# Mutating a minibinder against a bacterial helix-turn-helix transcriptional regulator

Target sequence: MTGKTIYSAEYRRLVERLRARREEIGLTQTALSKDLGWPQQRLSAIEAGARRLDVMEFLHLTARLGLAPDVALRLVVAASESPGRRKKAPDPK

Starting binder: SLYEEFRRALEELRRLHPEKAEYIEKLGGEYREVLEWIGESVRKYVEKFRRESPENPSEEFRRDLELAKRFVRAGVKIFKEKVEEAENQ

The two are predicted to dock like this:
Amino acid sequence: MTGKTIYSAEYRRLVERLRARREEIGLTQTALSKDLGWPQQRLSAIEAGARRLDVMEFLHLTARLGLAPDVALRLVVAASESPGRRKKAPDPK
Amino acid sequence: SLYEEFRRALEELRRLHPEKAEYIEKLGGEYREVLEWIGESVRKYVEKFRRESPENPSEEFRRDLELAKRFVRAGVKIFKEKVEEAENQ
Repeated sequence: MTGKTIYSAEYRRLVERLRARREEIGLTQTALSKDLGWPQQRLSAIEAGARRLDVMEFLHLTARLGLAPDVALRLVVAASESPGRRKKAPDPK
Repeated sequence: SLYEEFRRALEELRRLHPEKAEYIEKLGGEYREVLEWIGESVRKYVEKFRRESPENPSEEFRRDLELAKRFVRAGVKIFKEKVEEAENQ
């Protein structure tokens, strides 16, 4: 049932990073939802972690955030990595 | 599937480098959910395409399919890099 606790936490990290990107580039939920053609409650539920993001929604969302598919995928990979694993990738110092 | 390809590559690497077995097993488990999510989502989209537009897909669907293909190709490249990093540990 909820046997994917690690998956849920990883998904929340991804969603939080996407929200941070939206805020970083100055887009409101309303403006981004309008660009995507989504009801605003869909984006708000996604950012709250209450709605699962499928791959096509993810690709459309990240494109509007200025992220190419390969860059977007690396965010997913980073959200999935345990802290020990991240030592293989360069850390900001 | 992308996860099955990744798992098979890691299994082969484990046979060649039994001293890295614990690291390789951990690596395989770490990305399982993400790779399954990618595969499941793409599979569902392809099934929708077959039901709705078997011969003359819309321009919007063709663009979405190409975007999904780019995402899968990026996934193959990235996870091949992860296998190579494990081999070079």

Every structure and binding outcome here comes from computation, and nothing has been measured.

## E30S/F61A/L67F

Problem: What verdict would you give the binder mutations E30S/F61A/L67F?

Solution: Unfavourable; predicted binding goes down, so the starting design remains the reference. In the binder's loop, E30 touches target E81, hydrogen-bonds to the S82 backbone and forms a salt bridge with R85, whereas serine only grazes target S80. On helix 3, F67 keeps target L59 but trades P69 for A63, while position 61 has no stable contact either way. No single mutation can be blamed.

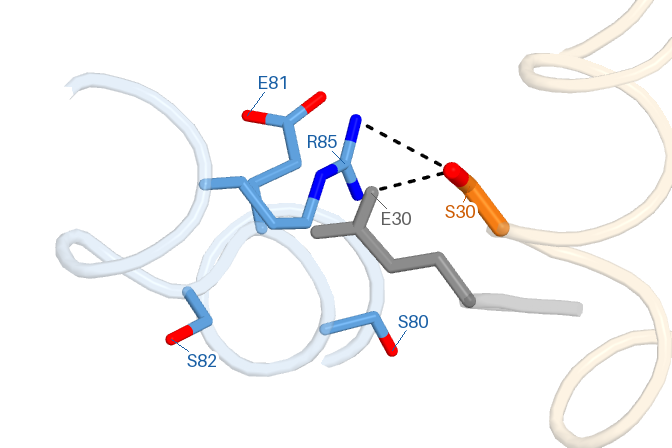
E30S near target S80, E81, S82 and R85, with the old side chain gray, the new one orange and target residues blue. The close-ups each come from a single predicted structure, whose polar contacts are dashed; the description keeps to bonds found in a majority of the models.

## R62K

Problem: Would R62K tighten or loosen the grip on the target?

Solution: Loosen it, by prediction. Binder R62, on helix 3, makes no lasting target contact, and the lysine variant cannot be placed reliably. The charge is conserved, and the contacts leave the loss unexplained.

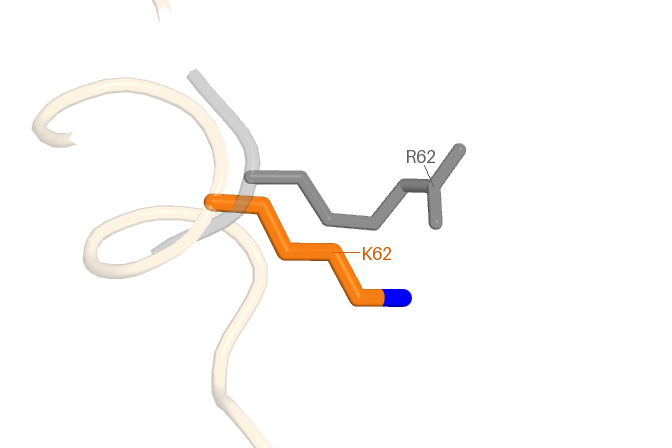
R62K, with no target residue near enough to draw.

## A86L

Problem: Rate A86L as positive, negative, or null for affinity.

Solution: Strongly negative, as modelled. Binder A86 sits late in helix 3 without a regular target partner, yet the bulkier leucine leaves the binding mode uncertain. No lost contact accounts for this.

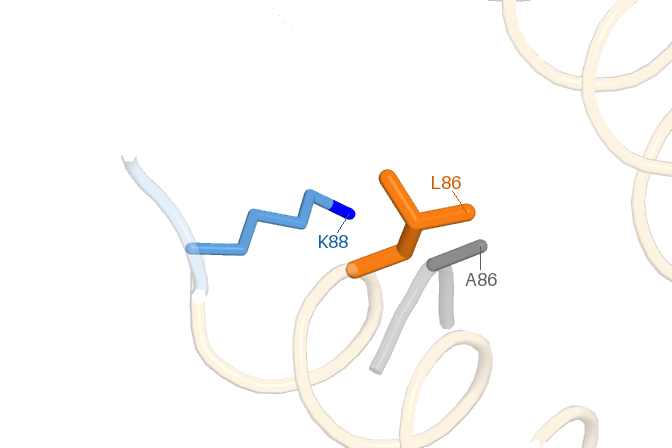
A86L overlaid on the reference pose, near target K88.

## K77E

Problem: What verdict would you give K77E for binding the target?

Solution: Unfavourable; computed binding falls. Binder K77, on helix 3, does not consistently touch the target, and the variant finds no dependable placement. Charge reversal might disturb the binder's own electrostatics, but the contacts cannot tell us.

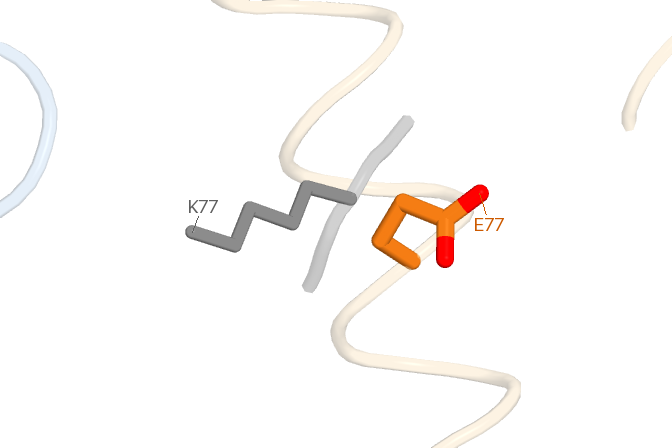
K77E overlaid on the reference pose, with no target residue in drawing range.

## R14V/S41A/A68L

Problem: Would R14V/S41A/A68L tighten or loosen the grip?

Solution: Tighten it, the prediction says, and this variant becomes the reference. On helix 2, A41 rests against target V55 as serine did. On helix 3, A68 skims target M56 and L59, and leucine extends that light contact to V55. Position 14, on helix 1, stays out of the interface. More hydrophobic side chains plausibly suit this nonpolar patch, and alanine favours helices, but the mutations share the credit.

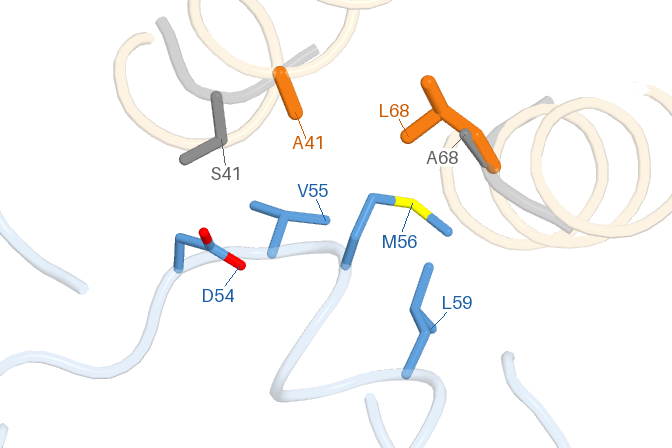
A68L and S41A beside target D54, V55, M56 and L59.

## E33K

Problem: Is E33K positive, negative, or null for affinity?

Solution: Negative, by a large predicted margin. Binder E33, on helix 2, lies against target K4, with which it forms a salt bridge in the starting design. With lysine, no convincing complex emerges, probably because like charges now face each other.

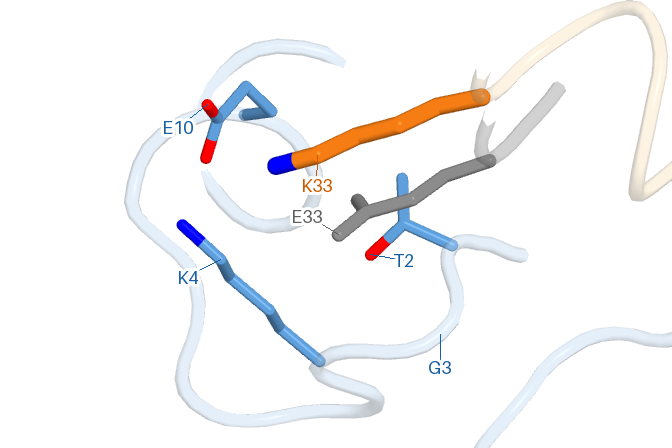
E33K overlaid on the reference pose, near target T2, G3, K4 and E10.

## Y31F

Problem: What verdict does Y31F earn?

Solution: Very unfavourable; predicted binding drops sharply. The binder's loop residue Y31 sits against target V77 and E81 and hydrogen-bonds to E81. Phenylalanine, lacking the hydroxyl, keeps only V77, and binder F71 also loses target P69. This suggests that the hydroxyl helps seat the loop.

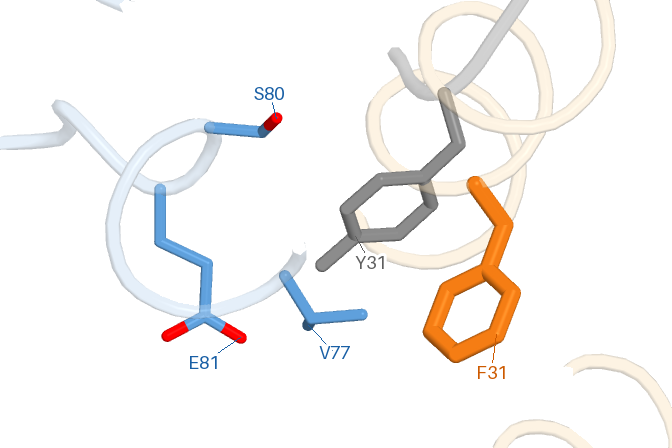
Y31F beside target V77, S80 and E81.

## H17Y

Problem: Would H17Y tighten or loosen the hold on the target?

Solution: Tighten it, as computed, so H17Y joins the reference. Neither residue at this helix 1 position steadily engages the target. Elsewhere, binder L68 settles against target M56 and binder F79 gains target V77, which binder I78 loses. The benefit may be indirect, through a shift in helix packing.

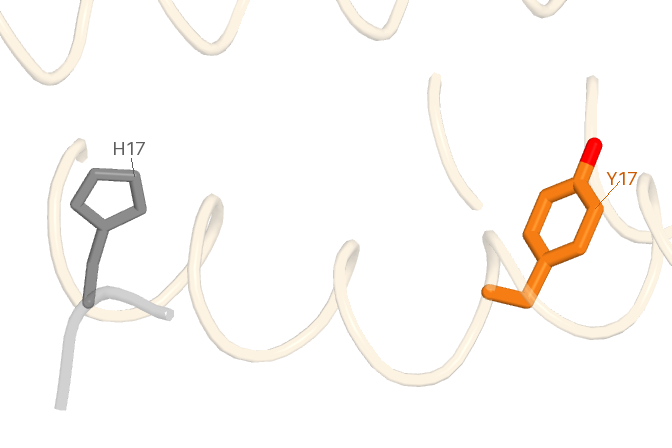
H17Y with the two binders superimposed and no target residue close enough to show.

## L27W

Problem: Rate L27W as positive, negative, or null.

Solution: Negative for predicted affinity. Binder L27, on helix 1, has no stable target contact, and tryptophan merely brushes target R85. The large ring may crowd the binder while gaining little at the interface.

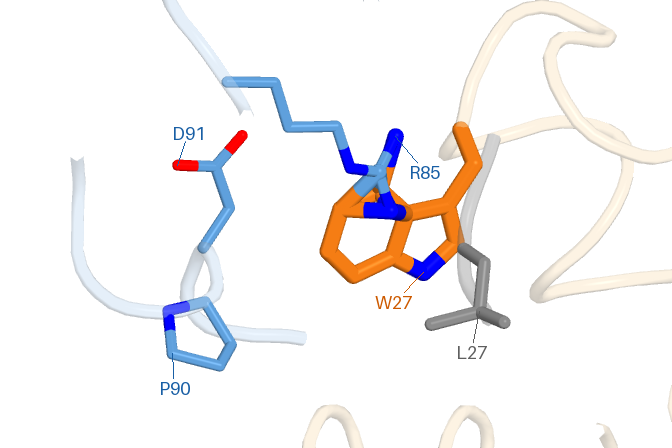
L27W near target R85, P90 and D91.

## K20L

Problem: What verdict would you give K20L?

Solution: Favourable; modelled binding goes up, and K20L is carried forward. Neither lysine nor leucine at this helix 1 site keeps contact with the target, so the interface offers no explanation. Better packing within the binder is one possibility.

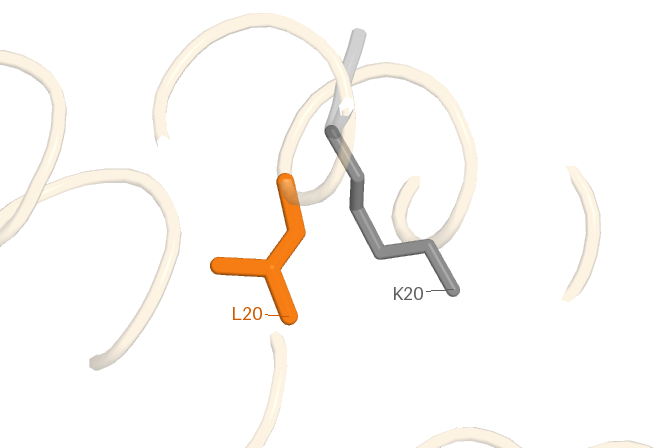
K20L with the two binders superimposed and no target residue within drawing distance.

## V34H/W37H/F71I

Problem: Would V34H/W37H/F71I tighten or loosen the grip?

Solution: Loosen it greatly, by prediction. On helix 2 of the reference, V34 meets target V76, while W37 covers target D54, V55, F58 and V76 and hydrogen-bonds to the L53 backbone. On helix 3, F71 spans target V55, F58, L59, P69 and L73. The variant has no reliable bound arrangement. Polar histidines and a smaller isoleucine probably fit this largely hydrophobic surface poorly, though their effects cannot be separated.

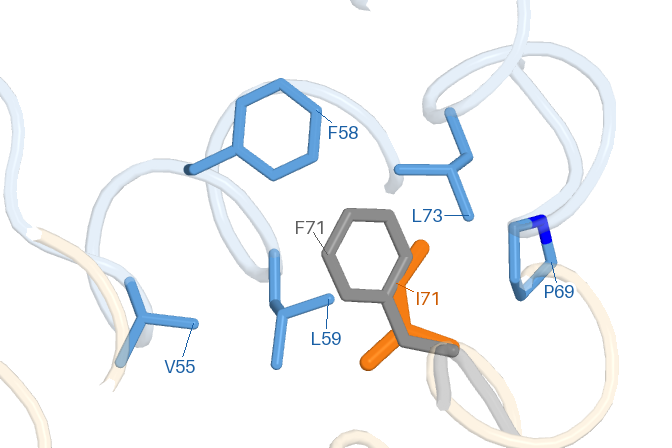
F71I among target V55, F58, L59, P69 and L73.

## E30H/K82I/Q89D

Problem: Rate E30H/K82I/Q89D as positive, negative, or null for affinity.

Solution: Null, most likely, as computed; the reference stands. Binder position 30 exchanges a salt bridge with target R86, its current partner, for a hydrogen bond to the S80 backbone. On helix 3, position 82 swaps a salt bridge with target E81 for packing against V77. The terminal position 89 stays unengaged, and binder Y31 loses its packing and hydrogen bond with target E81. New contacts may offset these losses, or that bond may not fully explain Y31F.

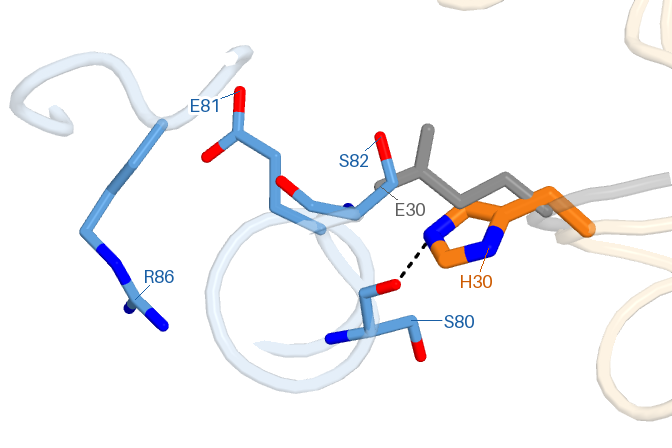
E30H near target S80, E81, S82 and R86.

## W37Y/I78W/K82D

Problem: What verdict would you give W37Y/I78W/K82D?

Solution: Very unfavourable; predicted binding falls steeply. The variant cannot be positioned with confidence. It shrinks binder W37 over the target's V55 and F58 patch, enlarges binder I78 where helix 3 meets target L73 and R74, and puts an acid where binder K82 pairs with target E81. Lost packing, crowding and repulsion could all contribute.

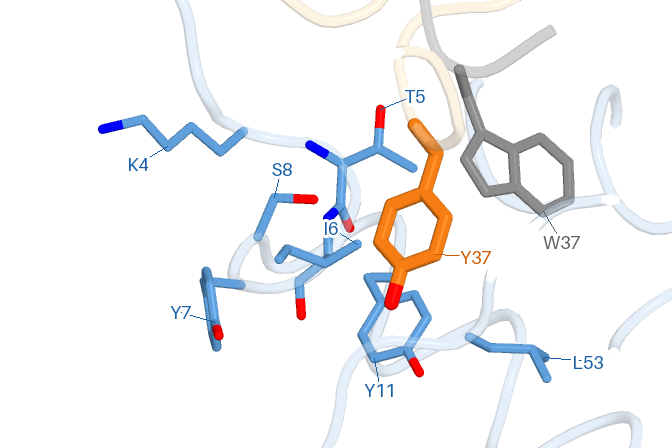
W37Y overlaid on the reference pose, with target K4, Y7, Y11 and L53 among the residues drawn.

## Y45F

Problem: Would Y45F tighten or loosen the grip?

Solution: Neither, the prediction suggests, and the reference is unchanged. Binder Y45, on helix 2, leans on target M56, while phenylalanine holds no lasting contact. That interaction appears to contribute little.

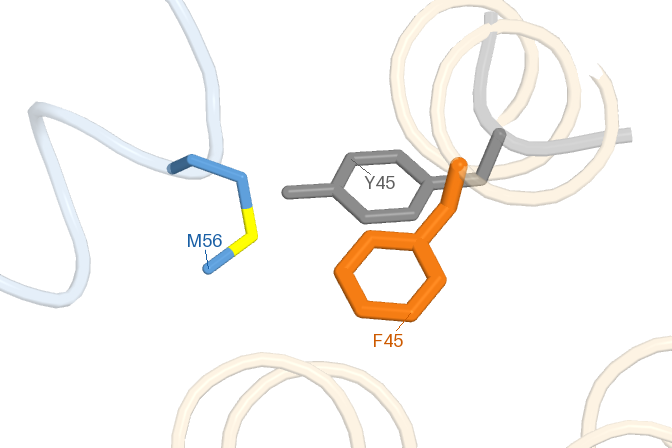
Y45F near target M56.

## E30G

Problem: Is E30G positive, negative, or null for affinity?

Solution: Null, as modelled, so E30 stays. Glycine gives up the salt bridge to target R86 and only grazes S80, while binder Y31 slips off target V77. The bridge seems dispensable, perhaps because water competes for such charges.

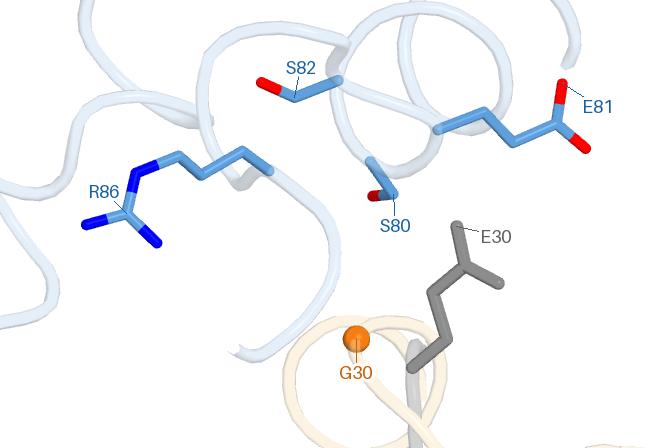
E30G near target S80, E81, S82 and R86.

## Q89D

Problem: What verdict would you give Q89D alone?

Solution: Neutral; predicted binding is flat, and the mutation is not kept. The binder's last residue has no settled target contact as glutamine or aspartate, so the added charge probably has little to act on.

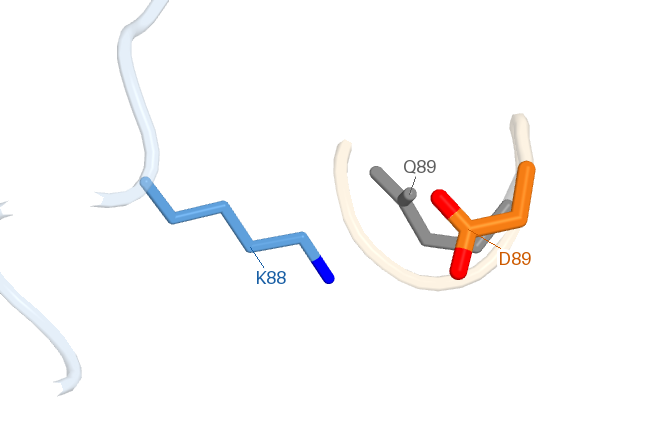
Q89D near target K88.

## Y45D/I78L/E81L

Problem: Would Y45D/I78L/E81L tighten or loosen the grip?

Solution: Neither, as computed, and the reference holds. Binder position 45 loses target M56, and binder position 81, on helix 3, loses its faint touch on target R74. Binder L78 retains target L73 and R74 and adds V77. Leucine seems a workable substitute for isoleucine, although opposing effects could be cancelling.

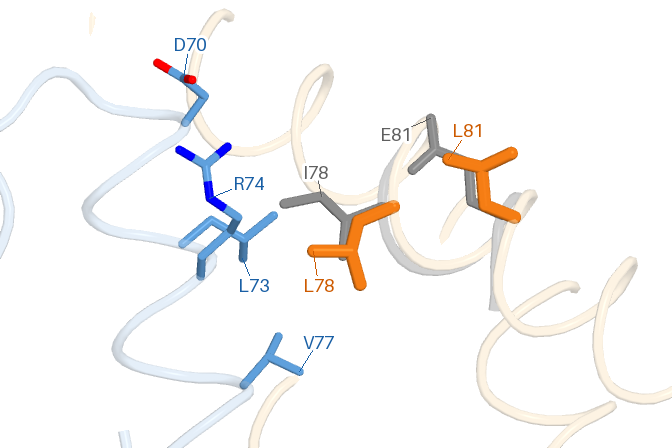
Binder I78L and E81L beside target D70, L73, R74 and V77.

## W37Y

Problem: Rate W37Y alone as positive, negative, or null.

Solution: Negative for predicted affinity. Tyrosine preserves the hydrogen bond to the target's L53 backbone and the contacts with D54 and V55, but no longer reaches F58 or V76. Binder Y31 also loses target S80. Tryptophan's larger ring system probably matters because it spans the hydrophobic patch.

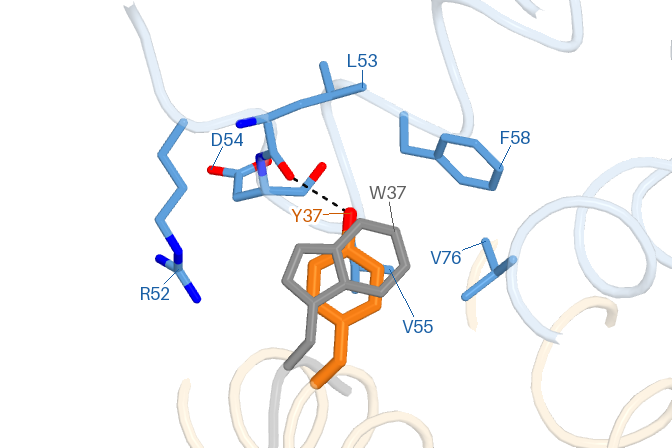
W37Y beside target R52, L53, D54, V55, F58 and V76.

## Y45E

Problem: What verdict would you give Y45E?

Solution: Neutral; modelled binding is about level, so Y45 stays. Glutamate only skims target M56, where tyrosine packs, and binder Y31 loses target V77. As with phenylalanine and aspartate, position 45 appears tolerant.

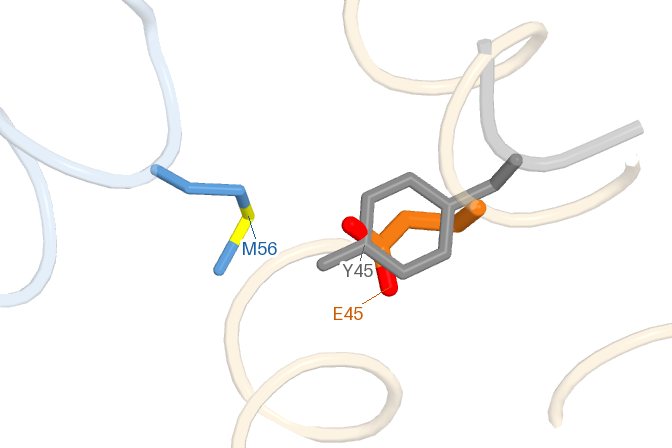
Y45E near target M56.

## R14V/H17Y/K20L/S41A/A68L

The best design carries these mutations and is predicted to bind far better than the start, with a confidently modelled interface.

Final binder: SLYEEFRRALEELVRLYPELAEYIEKLGGEYREVLEWIGEAVRKYVEKFRRESPENPSEEFRRDLELLKRFVRAGVKIFKEKVEEAENQ

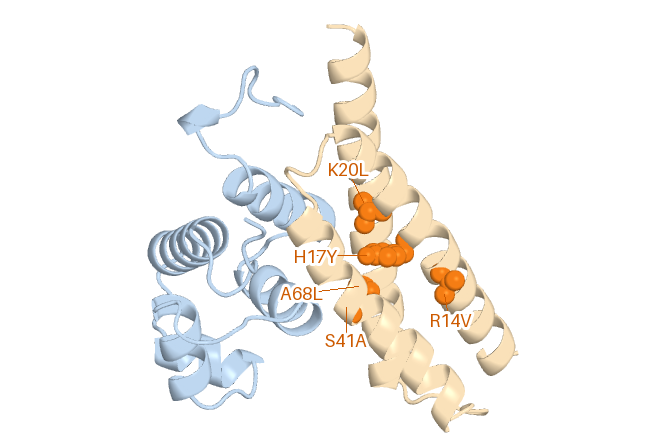
The final complex, with the target pale blue, the binder pale orange and the mutated side chains as orange spheres.

The predictions favour a binder that covers the target's hydrophobic surface around V55, F58, L59, L73 and V76. Tryptophan suits binder position 37, flanked by nonpolar V34, F71 and I78, though those three are tested only in combinations. At the edges, the preference is for tyrosine at binder position 31, facing target V77 and E81, and glutamate at 33, facing target K4. Binder A41 and L68 help as a set with V14, while Y17 and L20 seem to help indirectly.

Binder positions 30, 45 and 89 appear to allow variety. The predictions discourage a smaller ring at 37, a positive charge at 33, removing the hydroxyl at 31 and tryptophan at 27. They also disfavour R62K, K77E and A86L, so a residue with no target contact is not necessarily free to change.